Client: How does a nanobody grip a site where charged, polar and nonpolar groups lie side by side across helices and loops? My target is a Fido domain-containing protein from Streptomycetaceae.

Target sequence: MTMYVDAGWILNVQIEVSPENTPIRDWGALHCMAERHKYERIAGEPYYEEAATRAATFLHTALRLRPFTDYNASIGIGCIRAYMEASGTPINRPSGDWAKLVADIRADEADLTETARLLREWSA

Starting nanobody: AVQLQASGGGFVQPGGSLRLSCAASGFTVSSAFMGWFRQAPGKEREFVSAISRRGGSTYYADSVKGRFTISRDNSKNTVYLQMNSLRAEDTATYYCAADDYGTGLYDHPNVYDYWGQGTQVTVSS

Co-folded model of the target and the binder:
């Protein structure tokens, strides 16, 4: 069973993880963040089959497209945690592990596939 | 061209006060999360304080809450750390850092893009 979420769901995560009001910077970026995990197929082939891969798109899109003025990393992580929890594969890792992952993505040292692999490992 | 210059360290007796300054060039301090970290000999660099991009939130490590105050002066492009009631365990090299991206991960040094050289604070009787 594949869970799909929308922009409203992301905004609820933003409210819970952001310590201050953080405006939407780019509505198109927020739309992309809400939609990307839903692309199950590209050219008829499965694309995002696993919860971990779908969850990873939230963080990568948040970091690359910056839908909010601030806290995009915290919001992306919150989305991963909430999505994996609701998908029945919760993750419980120290904040330092998340900070390293963020740094690696920003440095182009972790792509979507590598992030998804790490999330699978953390949820095992 | 981004540079952070930390200054204001020195020798002070327990119970004393110091004010550290972090002057920025190459960017505007109000456009970044600004943080203070410290490192004592033989220890890892640890979070001290941070101020959000918009200045609406300030953050403190538990060990310094109530004694240290972070602030910023946008007209001087400078962030300050007022350190009161200093203790021997506050002895360290203090570094300022900038997270120009604004990750929201304010207490983790590996998400800060720019670092100052550091200024020594020594608290001893």

Consultant: It has to cover nonpolar surface while finding partners for the polar groups it takes out of water. All structures and outcomes here are computed, and none comes from an assay. Each trial compares a nanobody mutation with the parent sequence, the best design so far. Numbering is sequential along each chain, with no antibody scheme.

Client: Is H108L, in CDR3, deleterious to binding?

Consultant: Yes, it is predicted to be severely deleterious. H108 hydrogen-bonds to target S95 and rests against S95 and A99. Leucine cannot make that bond, which may matter, though the variant has no reliable pose to inspect.

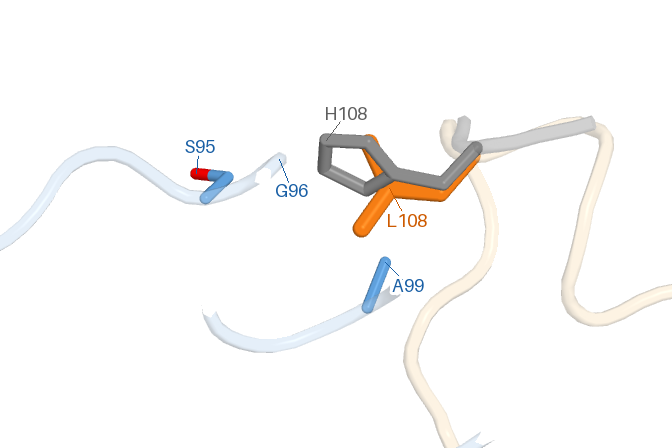
H108L beside target S95, G96 and A99, with the old side chain gray, the new one orange and target residues blue. Only one of the repeated predictions is pictured each time, with dashes for its possible hydrogen bonds; the description keeps to bonds found in a majority of the models.

Client: Does H108Y gain or lose affinity?

Consultant: It loses predicted affinity. Tyrosine lies against target S95, G96 and A99, but the hydrogen bond to S95 is gone. The larger ring's packing apparently does not make up for it.

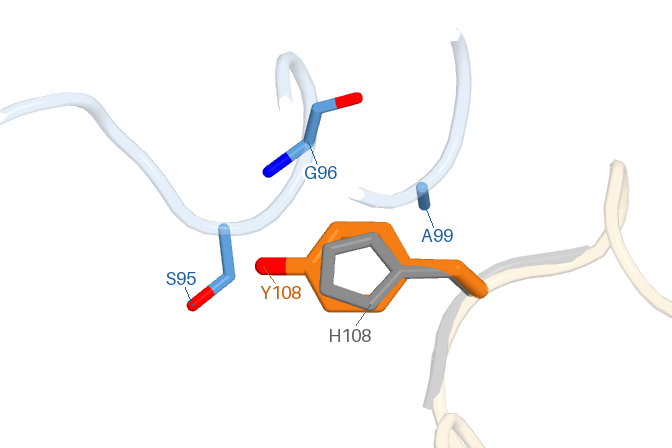
H108Y with target S95, G96 and A99.

Client: Does H108T tend to improve or spoil binding?

Consultant: It spoils predicted binding badly, leaving no dependable pose. Threonine can form hydrogen bonds, but may be too short to reach target S95 and cover A99 as histidine does.

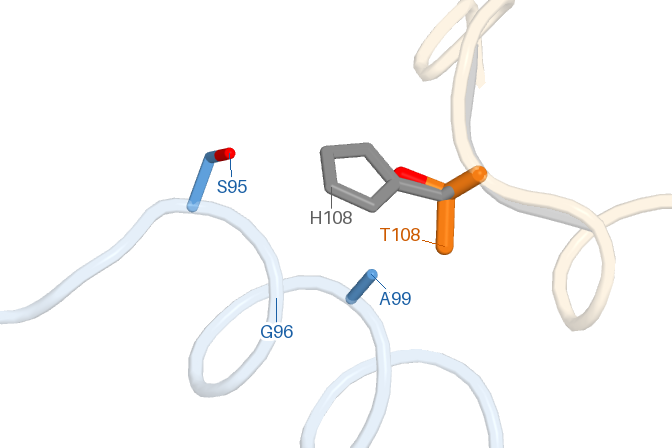
H108T laid onto the parent's pose, near target S95, G96 and A99.

Client: Might T103L be expected to bind more poorly?

Consultant: Yes, far poorer binding is expected. T103 in CDR3 makes backbone hydrogen bonds to target A73 and S74 and nestles against A73. The variant cannot be placed with confidence; perhaps leucine's bulk keeps the two backbones apart.

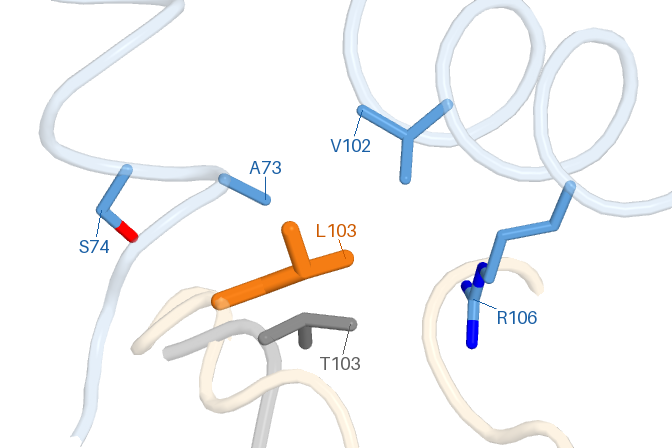
T103L with target A73, S74, V102 and R106.

Client: Rank T103W against the parent sequence: which binds more strongly?

Consultant: The parent sequence, by a wide predicted margin. No trustworthy pose emerges with tryptophan either. Both replacements are larger than threonine and lack its hydroxyl, so size or polarity could matter beside target A73 and S74.

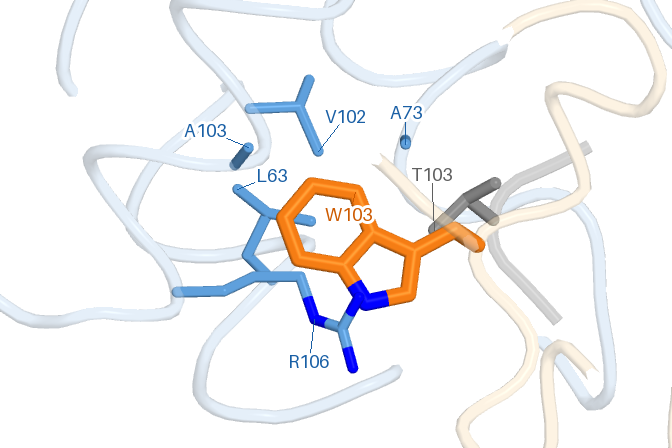
T103W laid onto the parent's pose, near target L63, A73, V102, A103 and R106.

Client: Is it correct to say that G104M outperforms the parent sequence?

Consultant: No, it is predicted to underperform greatly. The backbone of G104 in CDR3 hydrogen-bonds to target S74, whereas the variant's placement is uncertain. Glycine permits close approaches and backbone angles that methionine may not manage here.

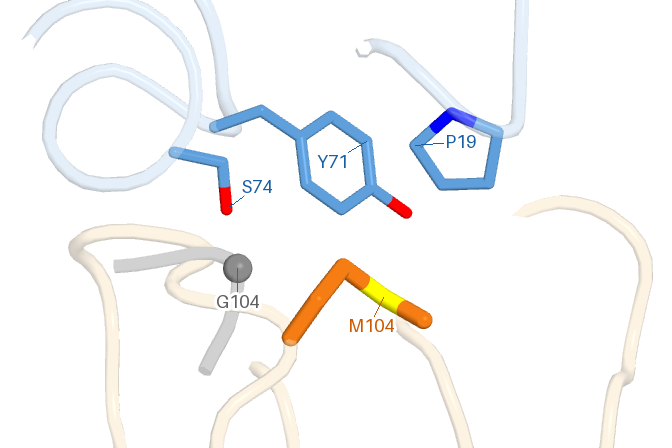
G104M with target P19, Y71 and S74.

Client: Is G102F deleterious to binding?

Consultant: Yes, strongly so in the prediction. G102 in CDR3 pairs backbone to backbone with target Y71. The variant has no convincing pose, possibly because a phenyl ring obstructs that close hydrogen bond.

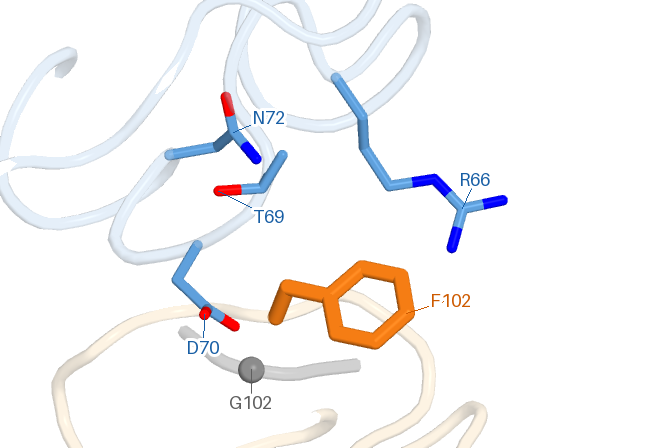
G102F with target R66, T69, D70 and N72.

Client: Tell me whether G104E gains or loses affinity.

Consultant: It loses a great deal of computed affinity, and its binding geometry is unresolved. Where glycine bonds to target S74, glutamate adds length and charge, either of which could be hard to accommodate.

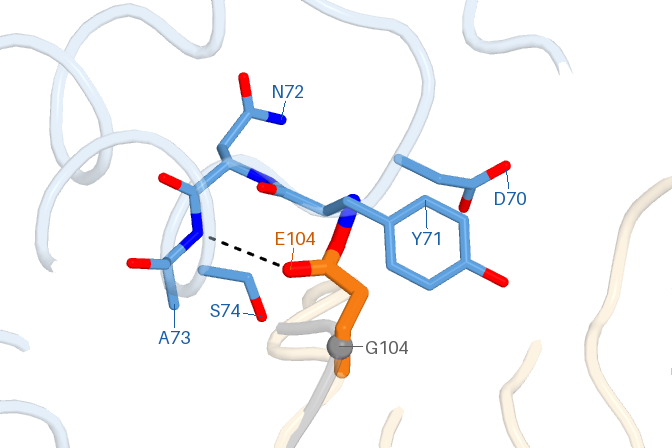
G104E with target D70, Y71, N72, A73 and S74.

Client: Could you tell me whether R53Y, in CDR2, improves or spoils binding?

Consultant: It is predicted to spoil it severely. R53 lies against target D70, forms a salt bridge with it and hydrogen-bonds to the backbone of target T69. The variant has no reliable pose. Neutral tyrosine cannot replace the charge pair, a likely reason for the loss.

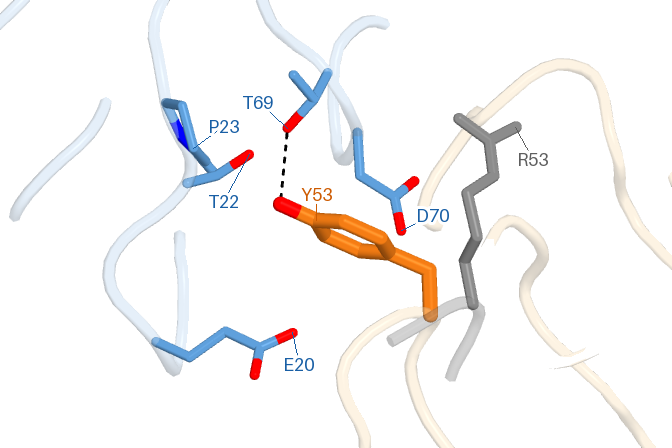
R53Y with target E20, T22, P23, T69 and D70.

Client: Might F33Y, in CDR1, bind more poorly?

Consultant: Yes, poorer binding is expected. F33 sits against target Y71. Tyrosine adds only a hydroxyl, which might lack room or a partner, but the pose is too uncertain to tell.

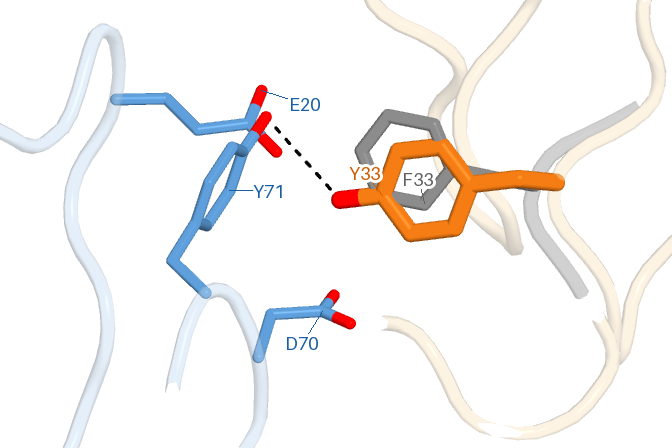
F33Y with target E20, D70 and Y71.

Client: Which binds more strongly, R54K or the parent sequence?

Consultant: Neither; their predicted binding looks equivalent, so the parent sequence stays. R54 in CDR2 leans on target P23, while lysine keeps the charge but makes no lasting contact. That suggests the P23 contact contributes little.

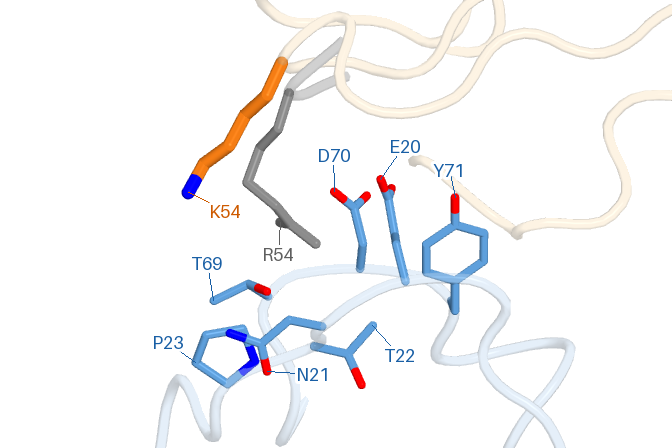
R54K with target residues including E20, P23 and D70.

Client: Would you say that G102Y outperforms the parent sequence?

Consultant: No, its modelled binding is far weaker, with no credible pose. As with phenylalanine, an aromatic ring probably leaves too little room for the backbone bond to target Y71.

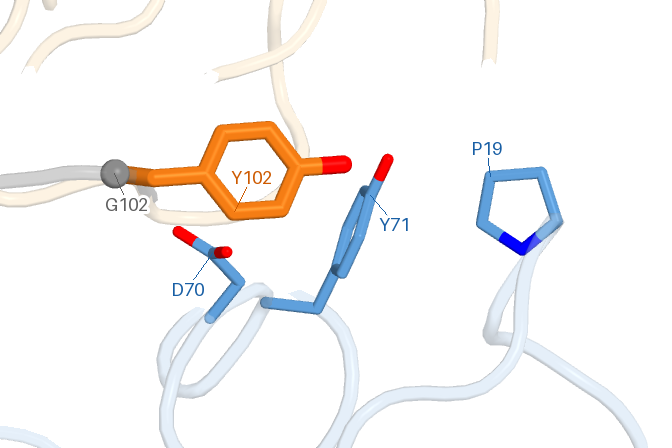
G102Y laid onto the parent's pose, near target P19, D70 and Y71.

Client: Is Y101D deleterious to binding?

Consultant: No, it is predicted to be advantageous, and it becomes the parent sequence. Y101 in CDR3 hydrogen-bonds to the backbone of target L63 and lies against L63, R66 and R106. Aspartate gives up L63, stays against R106 and forms salt bridges with both arginines. A negative charge seems to suit this basic patch better than a ring.

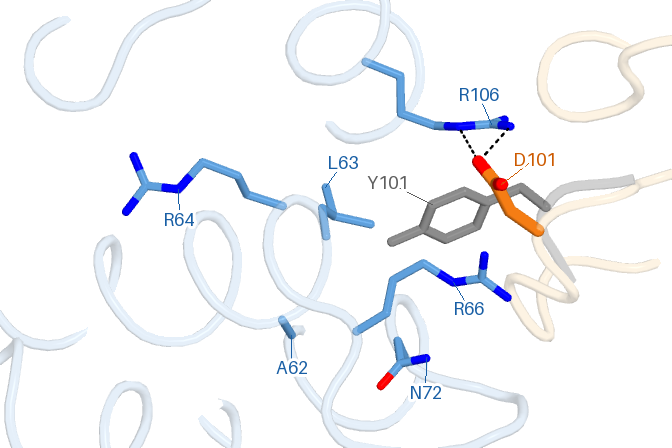
Y101D with target residues including L63, R66 and R106.

Client: With Y101D in place, does H108M gain or lose affinity?

Consultant: It suffers a large loss of predicted affinity. Methionine still covers target S95 and A99 but lacks histidine's hydrogen bond to S95. Together with the other replacements, this suggests that packing alone is insufficient here.

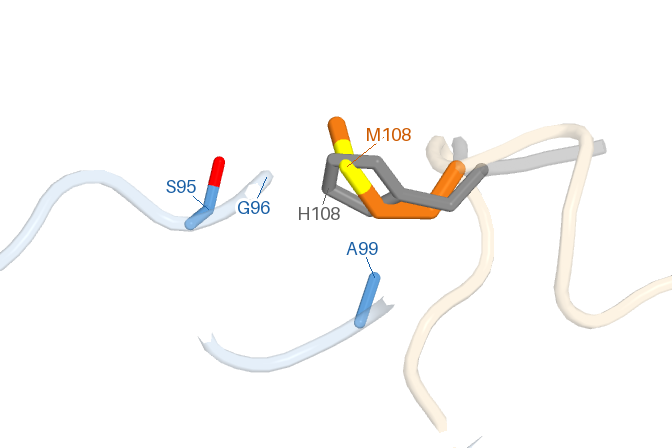
H108M with target S95, G96 and A99.

Client: Does S57K, in CDR2, tend to improve or spoil binding?

Consultant: It improves predicted binding, making Y101D/S57K the parent sequence. In the Y101D design, S57 only grazes target P19, E20 and Y71, and lysine merely brushes P19 and E20. These contacts do not explain the gain. Attraction to acidic E20 is possible, but no salt bridge appears.

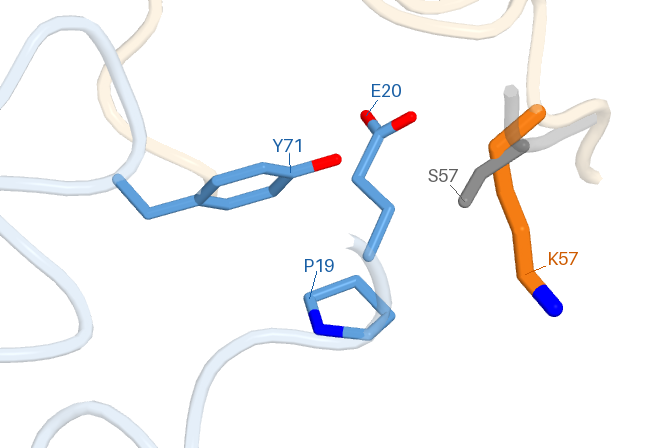
S57K with target P19, E20 and Y71.

Client: Should I expect G104D to bind more poorly?

Consultant: Yes, poorer binding is expected. In this parent sequence, G104 only skims target Y71 and S74. Aspartate hydrogen-bonds to S74 through both backbone and side chain, but contacts shift elsewhere. Binder R54 gains packing against target E20, and binder D100 gains a backbone hydrogen bond and a salt bridge to target R66. Binder S52 and Y59 lose their hydrogen bonds to target E20 and Y71, respectively, and binder D101 loses its packing against target R106. Those losses may outweigh the gains.

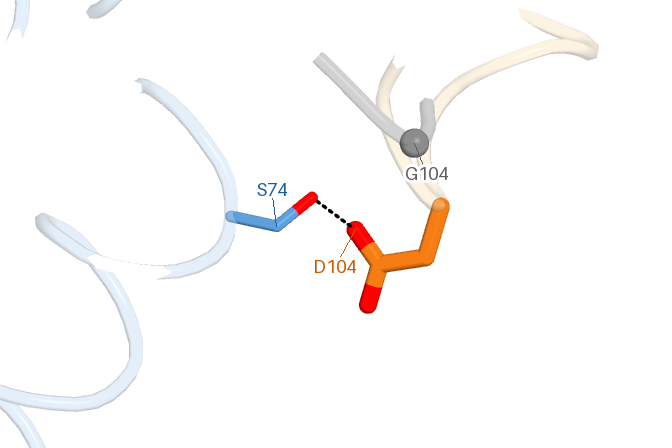
G104D beside target S74, with the parent laid onto the variant's pose.

Client: How does G104Y rank against the parent sequence?

Consultant: The parent sequence is predicted to bind far more strongly. Glycine's light contact with target Y71 and S74 gives way to an unresolved pose. Methionine, glutamate, aspartate and tyrosine all fall short, which points to a need for glycine's small size or flexibility.

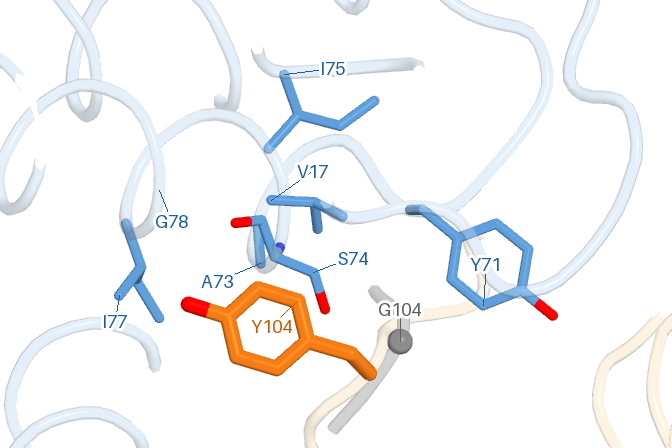
G104Y laid onto the parent's pose, near target residues including Y71, S74 and I77.

Client: Is it correct that N110V outperforms the parent sequence?

Consultant: Yes, it is predicted to bind better, and the mutation is kept. In the parent sequence, N110 in CDR3 rests on target A103, while valine covers both A99 and A103. A compact nonpolar side chain plausibly suits these two helical alanines better than an amide.

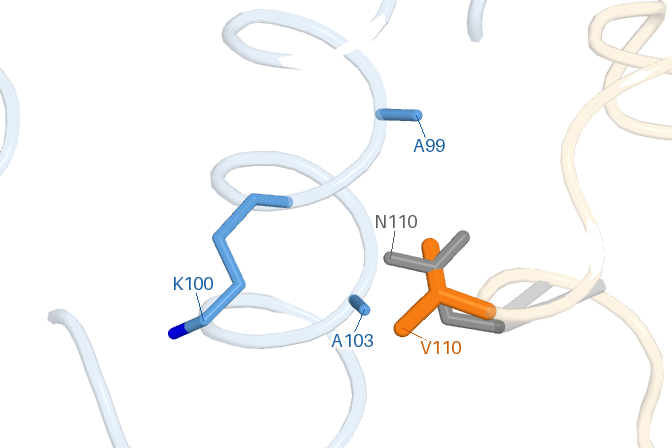
N110V with target A99, K100 and A103.

Client: Which design is best overall?

Consultant: S57K/Y101D/N110V. Its predicted binding is far better than the starting nanobody's, and its interface is modelled with confidence.

Final sequence: AVQLQASGGGFVQPGGSLRLSCAASGFTVSSAFMGWFRQAPGKEREFVSAISRRGGKTYYADSVKGRFTISRDNSKNTVYLQMNSLRAEDTATYYCAADDDGTGLYDHPVVYDYWGQGTQVTVSS

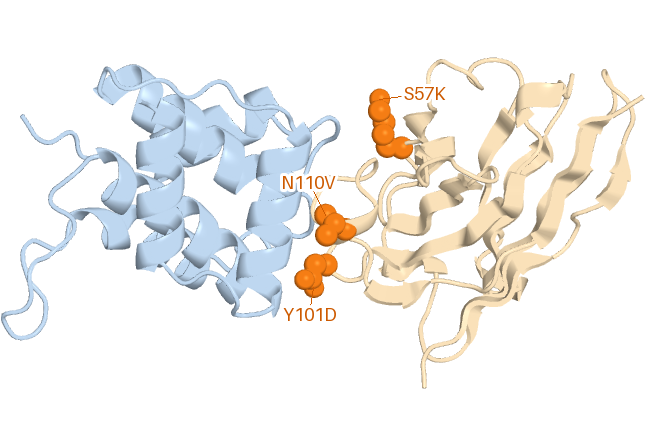
The whole final complex, with the target pale blue, the binder pale orange and the side chains changed by S57K/Y101D/N110V as orange spheres.

Client: What does this target want from a binder?

Consultant: The predictions favor a CDR3 whose G102, T103 and G104 make backbone hydrogen bonds to target Y71, A73 and S74. They also favor acidic side chains facing the target's arginines: binder D101 pairs with R66 and R106, and binder D113 with R106. Nonpolar side chains suit the helical surface, where binder V110 covers target A99 and A103, and binder L105 meets target A73, I77, A99 and V102. L105 and D113 are never mutated, so their importance is inferred from contacts alone. At binder position 108, histidine is preferred, offering both packing and a hydrogen bond to target S95.

Outside CDR3, the predictions favor keeping binder R53 opposite target D70 and binder F33 against target Y71, with binder S52 and Y59 adding hydrogen bonds. Lysine is preferred to serine at binder position 57, for unclear reasons, and is tolerated at 54. The predictions argue against enlarging binder positions 102 to 104, replacing R53 with a neutral ring, adding a hydroxyl to F33, or trading the hydrogen bond of H108 for packing alone.